The target is a FrmR family DNA-binding transcriptional regulator from Bacillota, possibly a single domain of it.

Target sequence: MSSKKGEHNHEHDSGHIHSHVHYHSPEIKKKQINRLSKAIGHLNHVKTMIEEDEDCADVLMQLSAVNSALKSLGKEIINEHMTHCIIHAIEDGDTTAVEEFQKAVQKFI

Starting minibinder sequence: QPESSEEVLRQFLDLIRANPGNPERFQRAFAEFIQSDDLSRSTFERILRRHGFDPRSVRIIVKFFL

Structure prediction before any mutation:
């Protein structure tokens, strides 16, 4: 029973470290990269549609779908970033990360 | 608004730290807001209240981000 803090008391090197690991998960990064790869592939399809003189309305519809997918991905990235910034604010009192997050949100929305 | 941006930042941080449940509560409310189709002040206020933030806390959070 090593304590720390105090102690007292409270923590072990316990399995509760899991919530912090979740915020650094390579699975989240892989999911984001996969979504971006899908958007890139969709953009390549739009490029081909233009090369083959497909109807302008159809091209715009597909381009709009790519825009929506990119917005959705950006929202997910901002949400993950918020989680990390909140952790730093609580553990370290680090206001710089929180201020940078504030600015990123204001620019995105 | 008489409050400086440094004071608003401090108020936000104090709110997040004041209750062990507030970080997760804020994370859930922010996730709902950012995923919505309407990123307006009124939508954020409504979502924050639904997640249990009192009116003063809602005002602090909205002022900090919007």

All structures and binding effects here were computed, not measured, so however plausible, they remain predictions.

## Round 1: Phe12 to Ile

The binder's Phe12, in helix 1, lay against the target's Ile86 and Val98. Changing it to Ile was predicted to leave binding about the same, so the starting design remained the incumbent, the best so far. Ile12 kept no steady contact, but new contacts from binder helix 2 may have compensated.

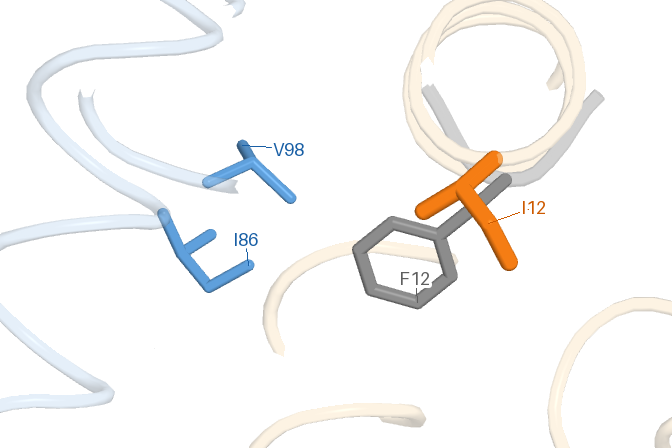
Phe12 to Ile near target Ile86 and Val98, with the old side chain gray, the new one orange and target residues blue. The close-ups each come from a single predicted structure, whose polar contacts are dashed; the text counts only contacts that most of the models share.

## Round 2: Leu9 to Lys

Leu9, also in binder helix 1, rested on the target's Thr95, Val98 and Glu99. With Lys in place, the binder appeared in the model to match the incumbent, which stayed. Lys9 touched only Glu99, forming a salt bridge that perhaps offset the lost packing.

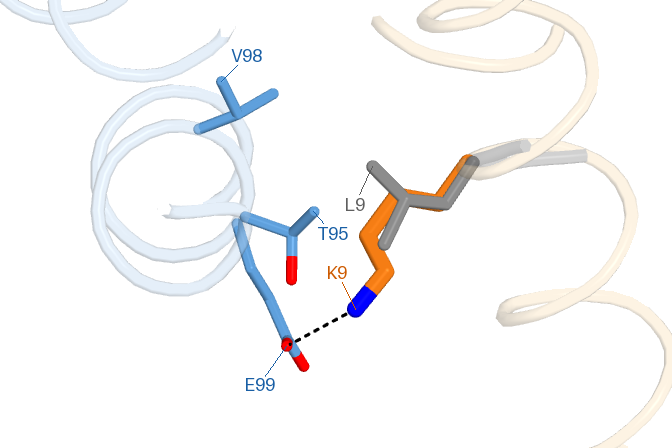
Leu9 to Lys, with target Thr95, Val98 and Glu99.

## Round 3: Phe30 to Asn

Phe30, in binder helix 2, covered the target's Ile78, Met82, Phe101 and Val105. The predicted outcome of putting Asn there was a large loss of binding, and the mutation was dropped. No reliable bound structure emerged. A small polar amide probably could not replace a ring on this hydrophobic patch.

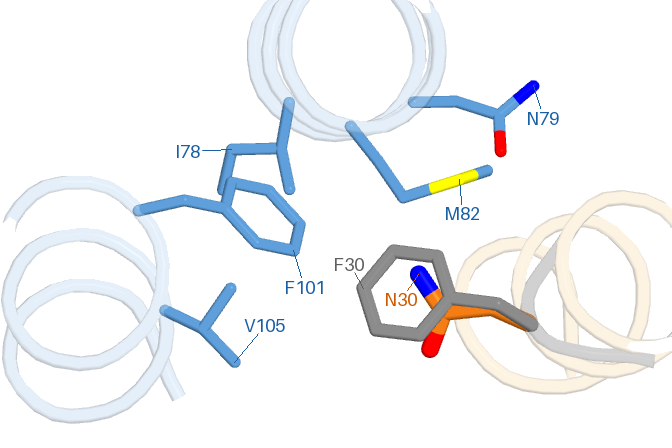
Phe30 to Asn, overlaid on the incumbent's pose, with target Ile78, Met82, Phe101 and Val105.

## Round 4: Phe26 to Asn

One turn earlier, the binder's Phe26 contacted the target's Met82 and Ile86. Introducing Asn was expected to make binding far weaker, so Phe stayed. Again the binder could not be placed with confidence, suggesting that this position also needed nonpolar bulk.

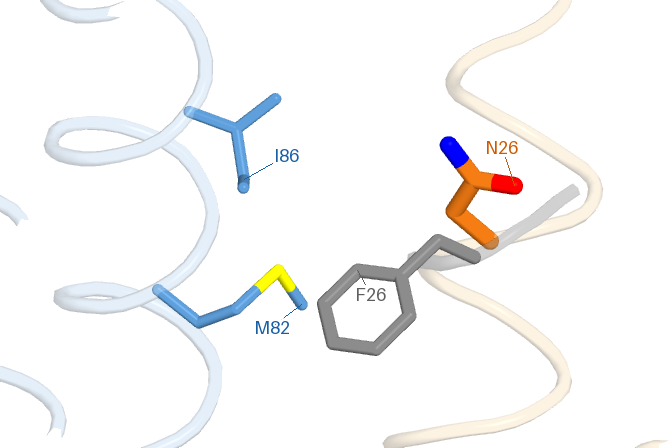
Phe26 to Asn, overlaid on the incumbent's pose, with target Met82 and Ile86.

## Round 5: Phe26 to Ile, Gln35 to Arg

This round paired Phe26 to Ile, opposite the target's Met82 and Ile86, with Gln35 to Arg, where the binder grazed the target's Lys75 and Glu76. With both in place, the binder was predicted to underperform the incumbent, and neither was kept. Both new residues lacked steady contacts, and the binder's Phe12 and Phe30 lost some packing. Ile may have been too short, but the two effects could not be separated.

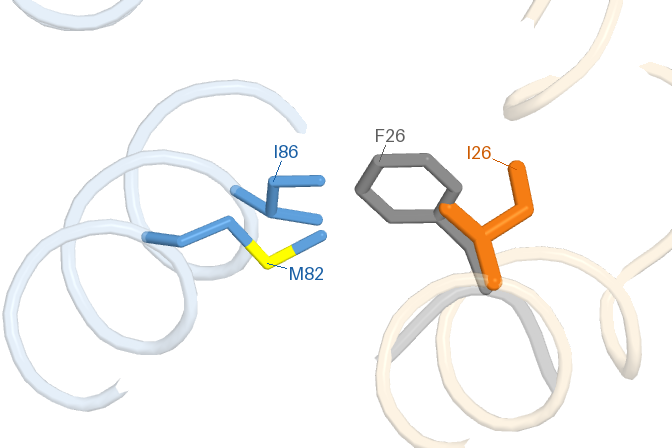
Phe26 to Ile, with target Met82 and Ile86.

## Round 6: Phe30 to Tyr

Tyr added a hydroxyl to the binder ring that met the target's Ile78, Met82, Phe101 and Val105. The computed outcome was a loss of binding, and the incumbent stood. Tyr30 held Ile78 and Met82 but lost the other two, perhaps because the hydroxyl displaced the ring in this design.

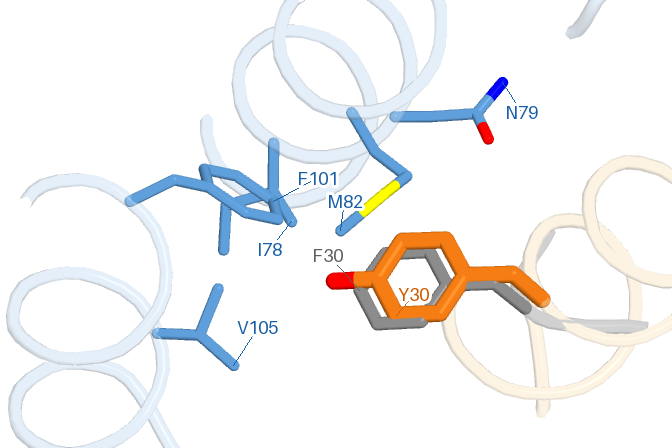
Phe30 to Tyr, with target Ile78, Met82, Phe101 and Val105.

## Round 7: Leu66 to Phe

The binder's C-terminal Leu66 only brushed the target's Ile109. Substituting Phe was predicted to make binding tighter, and this became the incumbent. The larger ring packed against Ile109, probably burying more hydrophobic surface. The binder's Ile34 also gained contacts with the target's Ile78 and Asn79, and the binder's Phe64 backbone hydrogen-bonded to the target's Gln106.

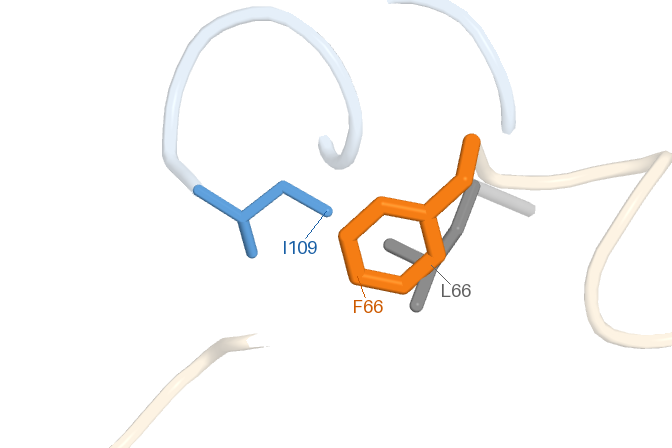
Leu66 to Phe, with target Ile109.

## Round 8: Phe30 to Thr

The binder's Phe30 still spanned the target's Ile78, Met82, Phe101 and Val105. With Thr in its place, predicted binding fell far below the incumbent's, and the variant was discarded. No dependable pose was found. Like Asn, Thr was probably too small and polar to cover the patch.

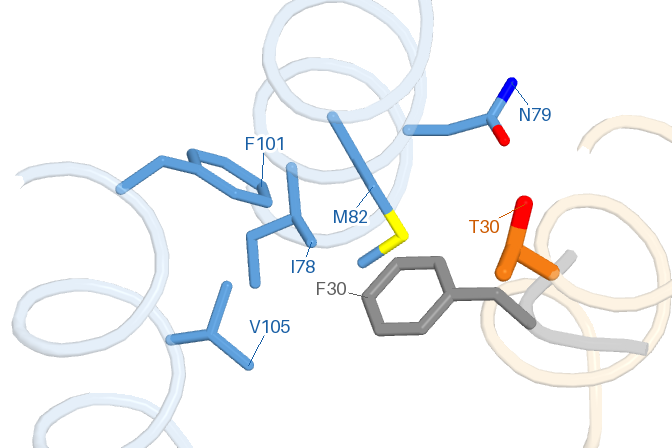
Phe30 to Thr, with target Ile78, Met82, Phe101 and Val105.

## Round 9: Leu13 to Met, Ala31 to Ser

Leu13, in binder helix 1, lay on the target's Thr95 and Val98, while Ala31, in helix 2, skimmed the target's Asn79. The modelled outcome of changing them to Met and Ser was a gain in binding, and both entered the incumbent. The long, flexible Met13 kept the old contacts and also reached the target's Ile90 and Gly93. Ser31 hydrogen-bonded to Asn79. Either mutation could have driven the gain, since neither was tried alone.

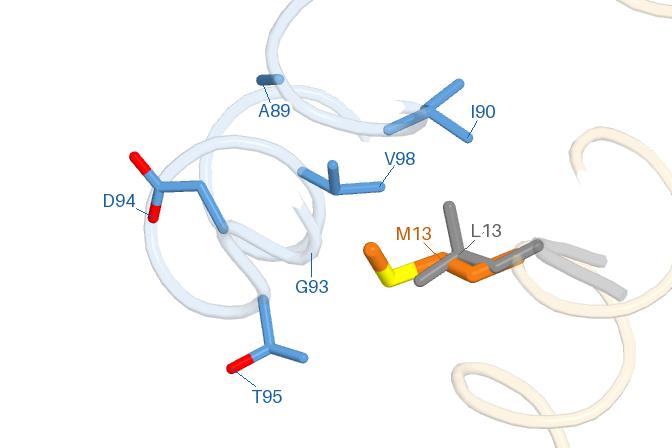
Leu13 to Met, with target Ile90, Gly93, Thr95 and Val98.

## Round 10: Ile34 to Leu

Ile34, late in binder helix 2, touched the target's Ile78, Asn79 and Phe108. Swapping in Leu was expected to weaken binding, so Ile was retained. Leu34 kept Ile78 and Asn79 and gained packing and a backbone hydrogen bond with the target's Lys75, but lost Phe108. The two residues are the same size, so shape probably mattered.

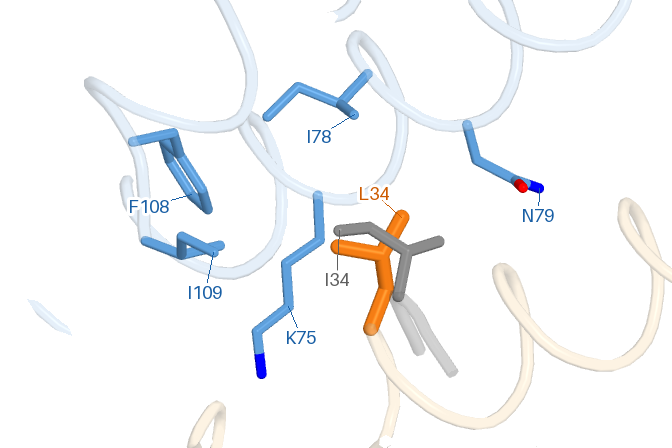
Ile34 to Leu, with target Lys75, Ile78, Asn79 and Phe108.

## Round 11: Leu9 to Glu

The binder's Leu9 now rested on the target's Thr95 and Val98. With Glu there, the binder was predicted to trail the incumbent badly, and Leu stayed. The model gave no trustworthy complex. Since Lys had been tolerated, the sign of the charge was the likely problem: Glu would give up packing while repelling the target's Glu99.

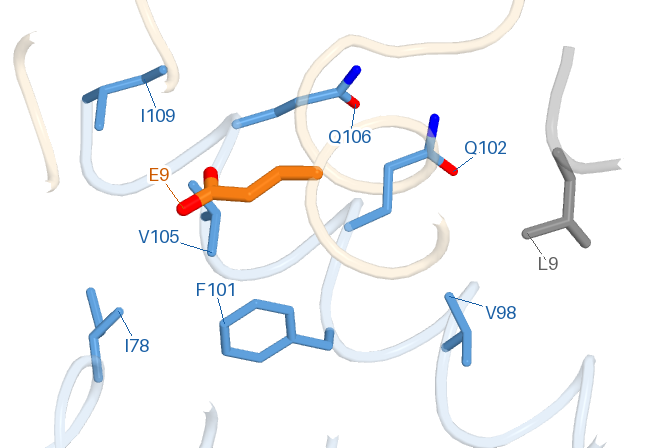
Leu9 to Glu, overlaid on the incumbent's pose, with target residues including Val98, Phe101 and Gln102.

## Round 12: Ile34 to Gln

Gln put an amide where the binder's Ile34 met the target's Ile78, Asn79 and Phe108. The predicted outcome was a large loss of binding, and the incumbent was unchanged. Gln34 made only glancing contact with the target's Lys75, Ile78 and Val105. Losing hydrophobic character apparently cost more than the change of shape with Leu.

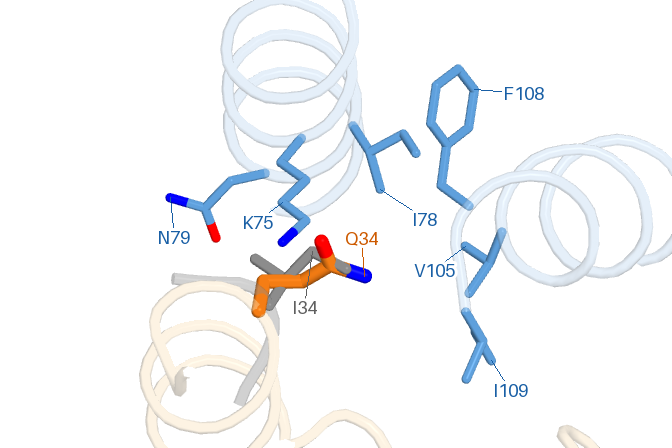
Ile34 to Gln, with target Lys75, Ile78, Val105 and Phe108.

## Round 13: Phe30 to Tyr

The binder's Phe30, still on the target's Ile78, Met82, Phe101 and Val105, was changed to Tyr again, now alongside Met13, Ser31 and Phe66. Adding it was predicted to make no real difference, so Phe remained. This time Tyr30 kept Phe101 as well as Ile78 and Met82. The hydroxyl's cost thus seemed to depend on the rest of the binder.

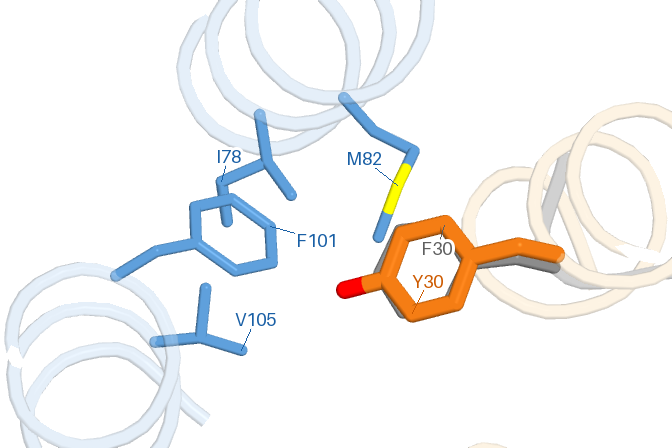
Phe30 to Tyr, with target Ile78, Met82, Phe101 and Val105.

## Round 14: Phe64 to His

Phe64, in binder helix 4, touched the target's Val98 and Gln102, and its backbone hydrogen-bonded to the target's Gln102 and Gln106. With His in place, the binder was predicted to outbind the incumbent, and it took over. His64 kept only the Gln102 interactions, while the binder's Gln27 gained a hydrogen bond to the target's Thr83. A more polar ring may have suited Gln102, but the contacts did not clearly explain the gain.

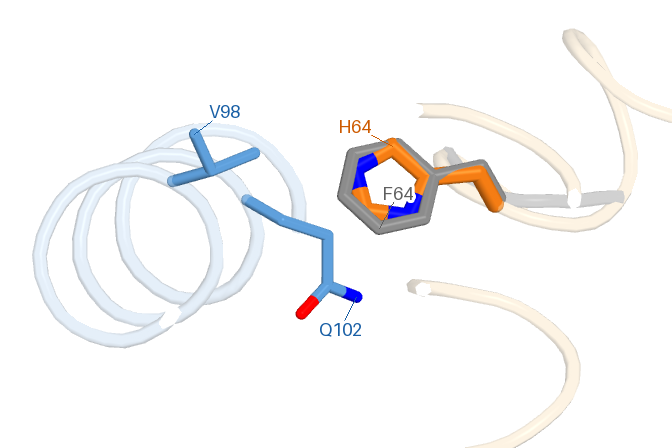
Phe64 to His, with target Val98 and Gln102.

## Round 15: Asp14 to Arg, Asn19 to Ser

Neither Asp14, in binder helix 1, nor Asn19, in the following loop, steadily touched the target. The computed outcome of changing them to Arg and Ser was essentially unchanged binding, and they were not adopted. The new residues also stayed clear of the target, which probably explained why even a charge reversal passed unnoticed.

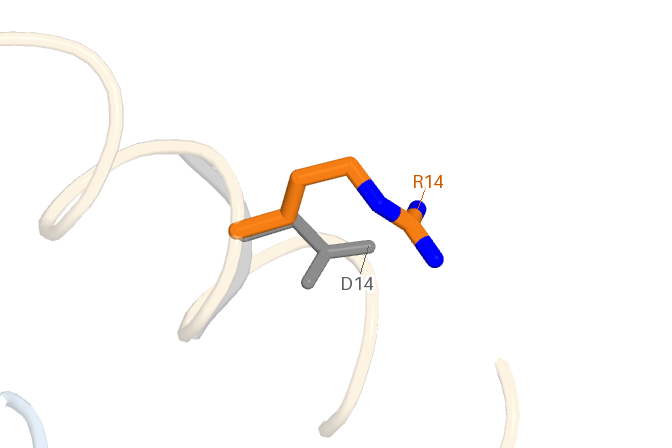
Asp14 to Arg, with no target residue close enough to draw.

## Round 16: Gln35 to Arg

The binder's Gln35 lightly touched the target's Lys75, Glu76 and Asn79. Adding Arg, this time alone, was predicted to make binding weaker, and Gln stayed. Arg35 formed a salt bridge with Glu76, but the binder's Pro23 lost the target's Glu91, and its Gln27 lost the bond to the target's Thr83. The salt bridge may have come at the cost of how helix 2 sat.

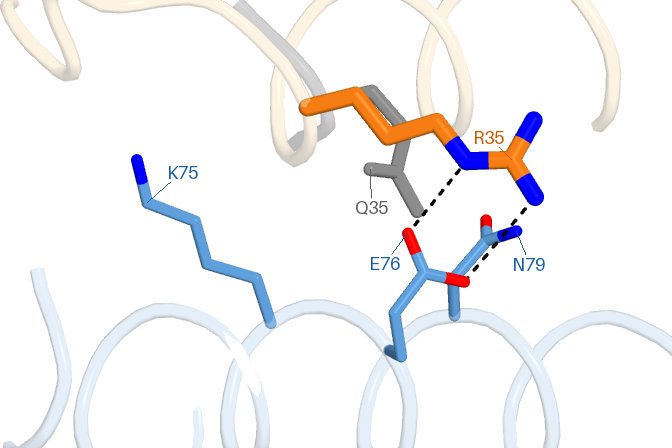
Gln35 to Arg, with target Lys75, Glu76 and Asn79.

## Round 17: Pro23 to Leu, Gln27 to Lys

In binder helix 2, Pro23 contacted the target's Glu91, while Gln27 lay on the target's Ile87 and hydrogen-bonded to its Thr83. With Leu23 and Lys27 in place, the binder was expected to match the incumbent, which was kept. Leu23 extended onto the target's Ile87 and Ile90, whereas Lys27 held Ile87 but lost the hydrogen bond. The effects may have cancelled.

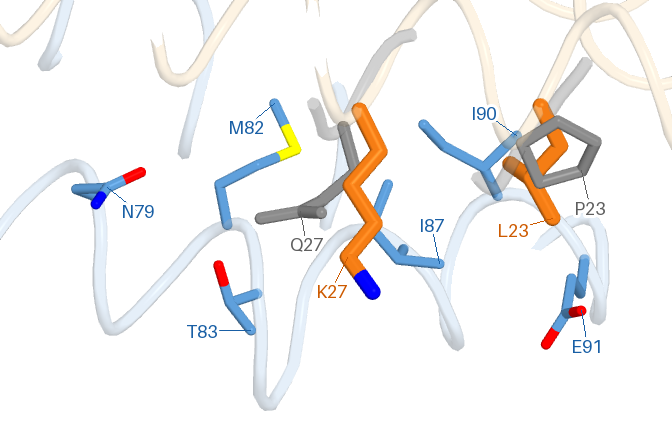
Pro23 to Leu and Gln27 to Lys, with target Thr83, Ile87, Ile90 and Glu91.

## Round 18: Ser5 to Pro

Ser5, early in binder helix 1, had no lasting target contact. The predicted outcome of changing it to Pro was no real change in binding, so Ser stayed. Pro5 made no steady contact either, and was probably tolerated because proline fits most easily at a helix's start.

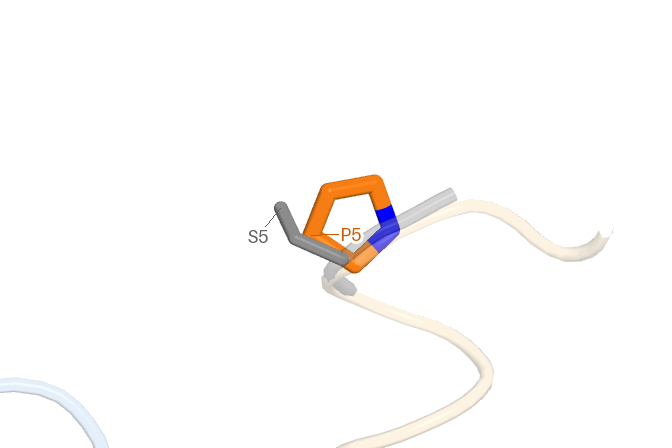
Ser5 to Pro, with no target residue near enough to show.

## What the predictions favor

The best design came from round 14, carrying Leu13 to Met, Ala31 to Ser, Phe64 to His and Leu66 to Phe. It had a confidently modelled interface and was predicted to bind far better than the start.

Final sequence: QPESSEEVLRQFMDLIRANPGNPERFQRAFSEFIQSDDLSRSTFERILRRHGFDPRSVRIIVKHFF

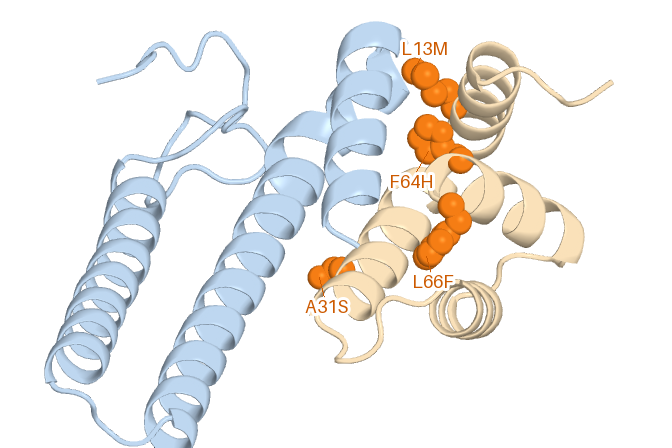
The final complex, with the target pale blue, the binder pale orange and the side chains changed from the start as orange spheres.

The predictions favored a hydrophobic center on binder helix 2: Phe30 over the target's Ile78, Met82, Phe101 and Val105, Phe26 on its Met82, and Ile34 against its Ile78 and Asn79. At the binder's C-terminus, they preferred Phe66 on the target's Ile109 and His64 beside its Gln102. They also favored, as a pair, binder Met13 reaching the target's Ile90 and Gly93 and binder Ser31 hydrogen-bonding to its Asn79.

They argued most strongly against nonaromatic polar residues at binder positions 26, 30 and 34, and against a negative charge at binder position 9, near the target's Glu99, where Leu or Lys served. Leu34 and Arg35 were also disfavored, and Tyr30 at best equalled Phe. Binder positions 5, 14 and 19, away from the target, tolerated the changes tried.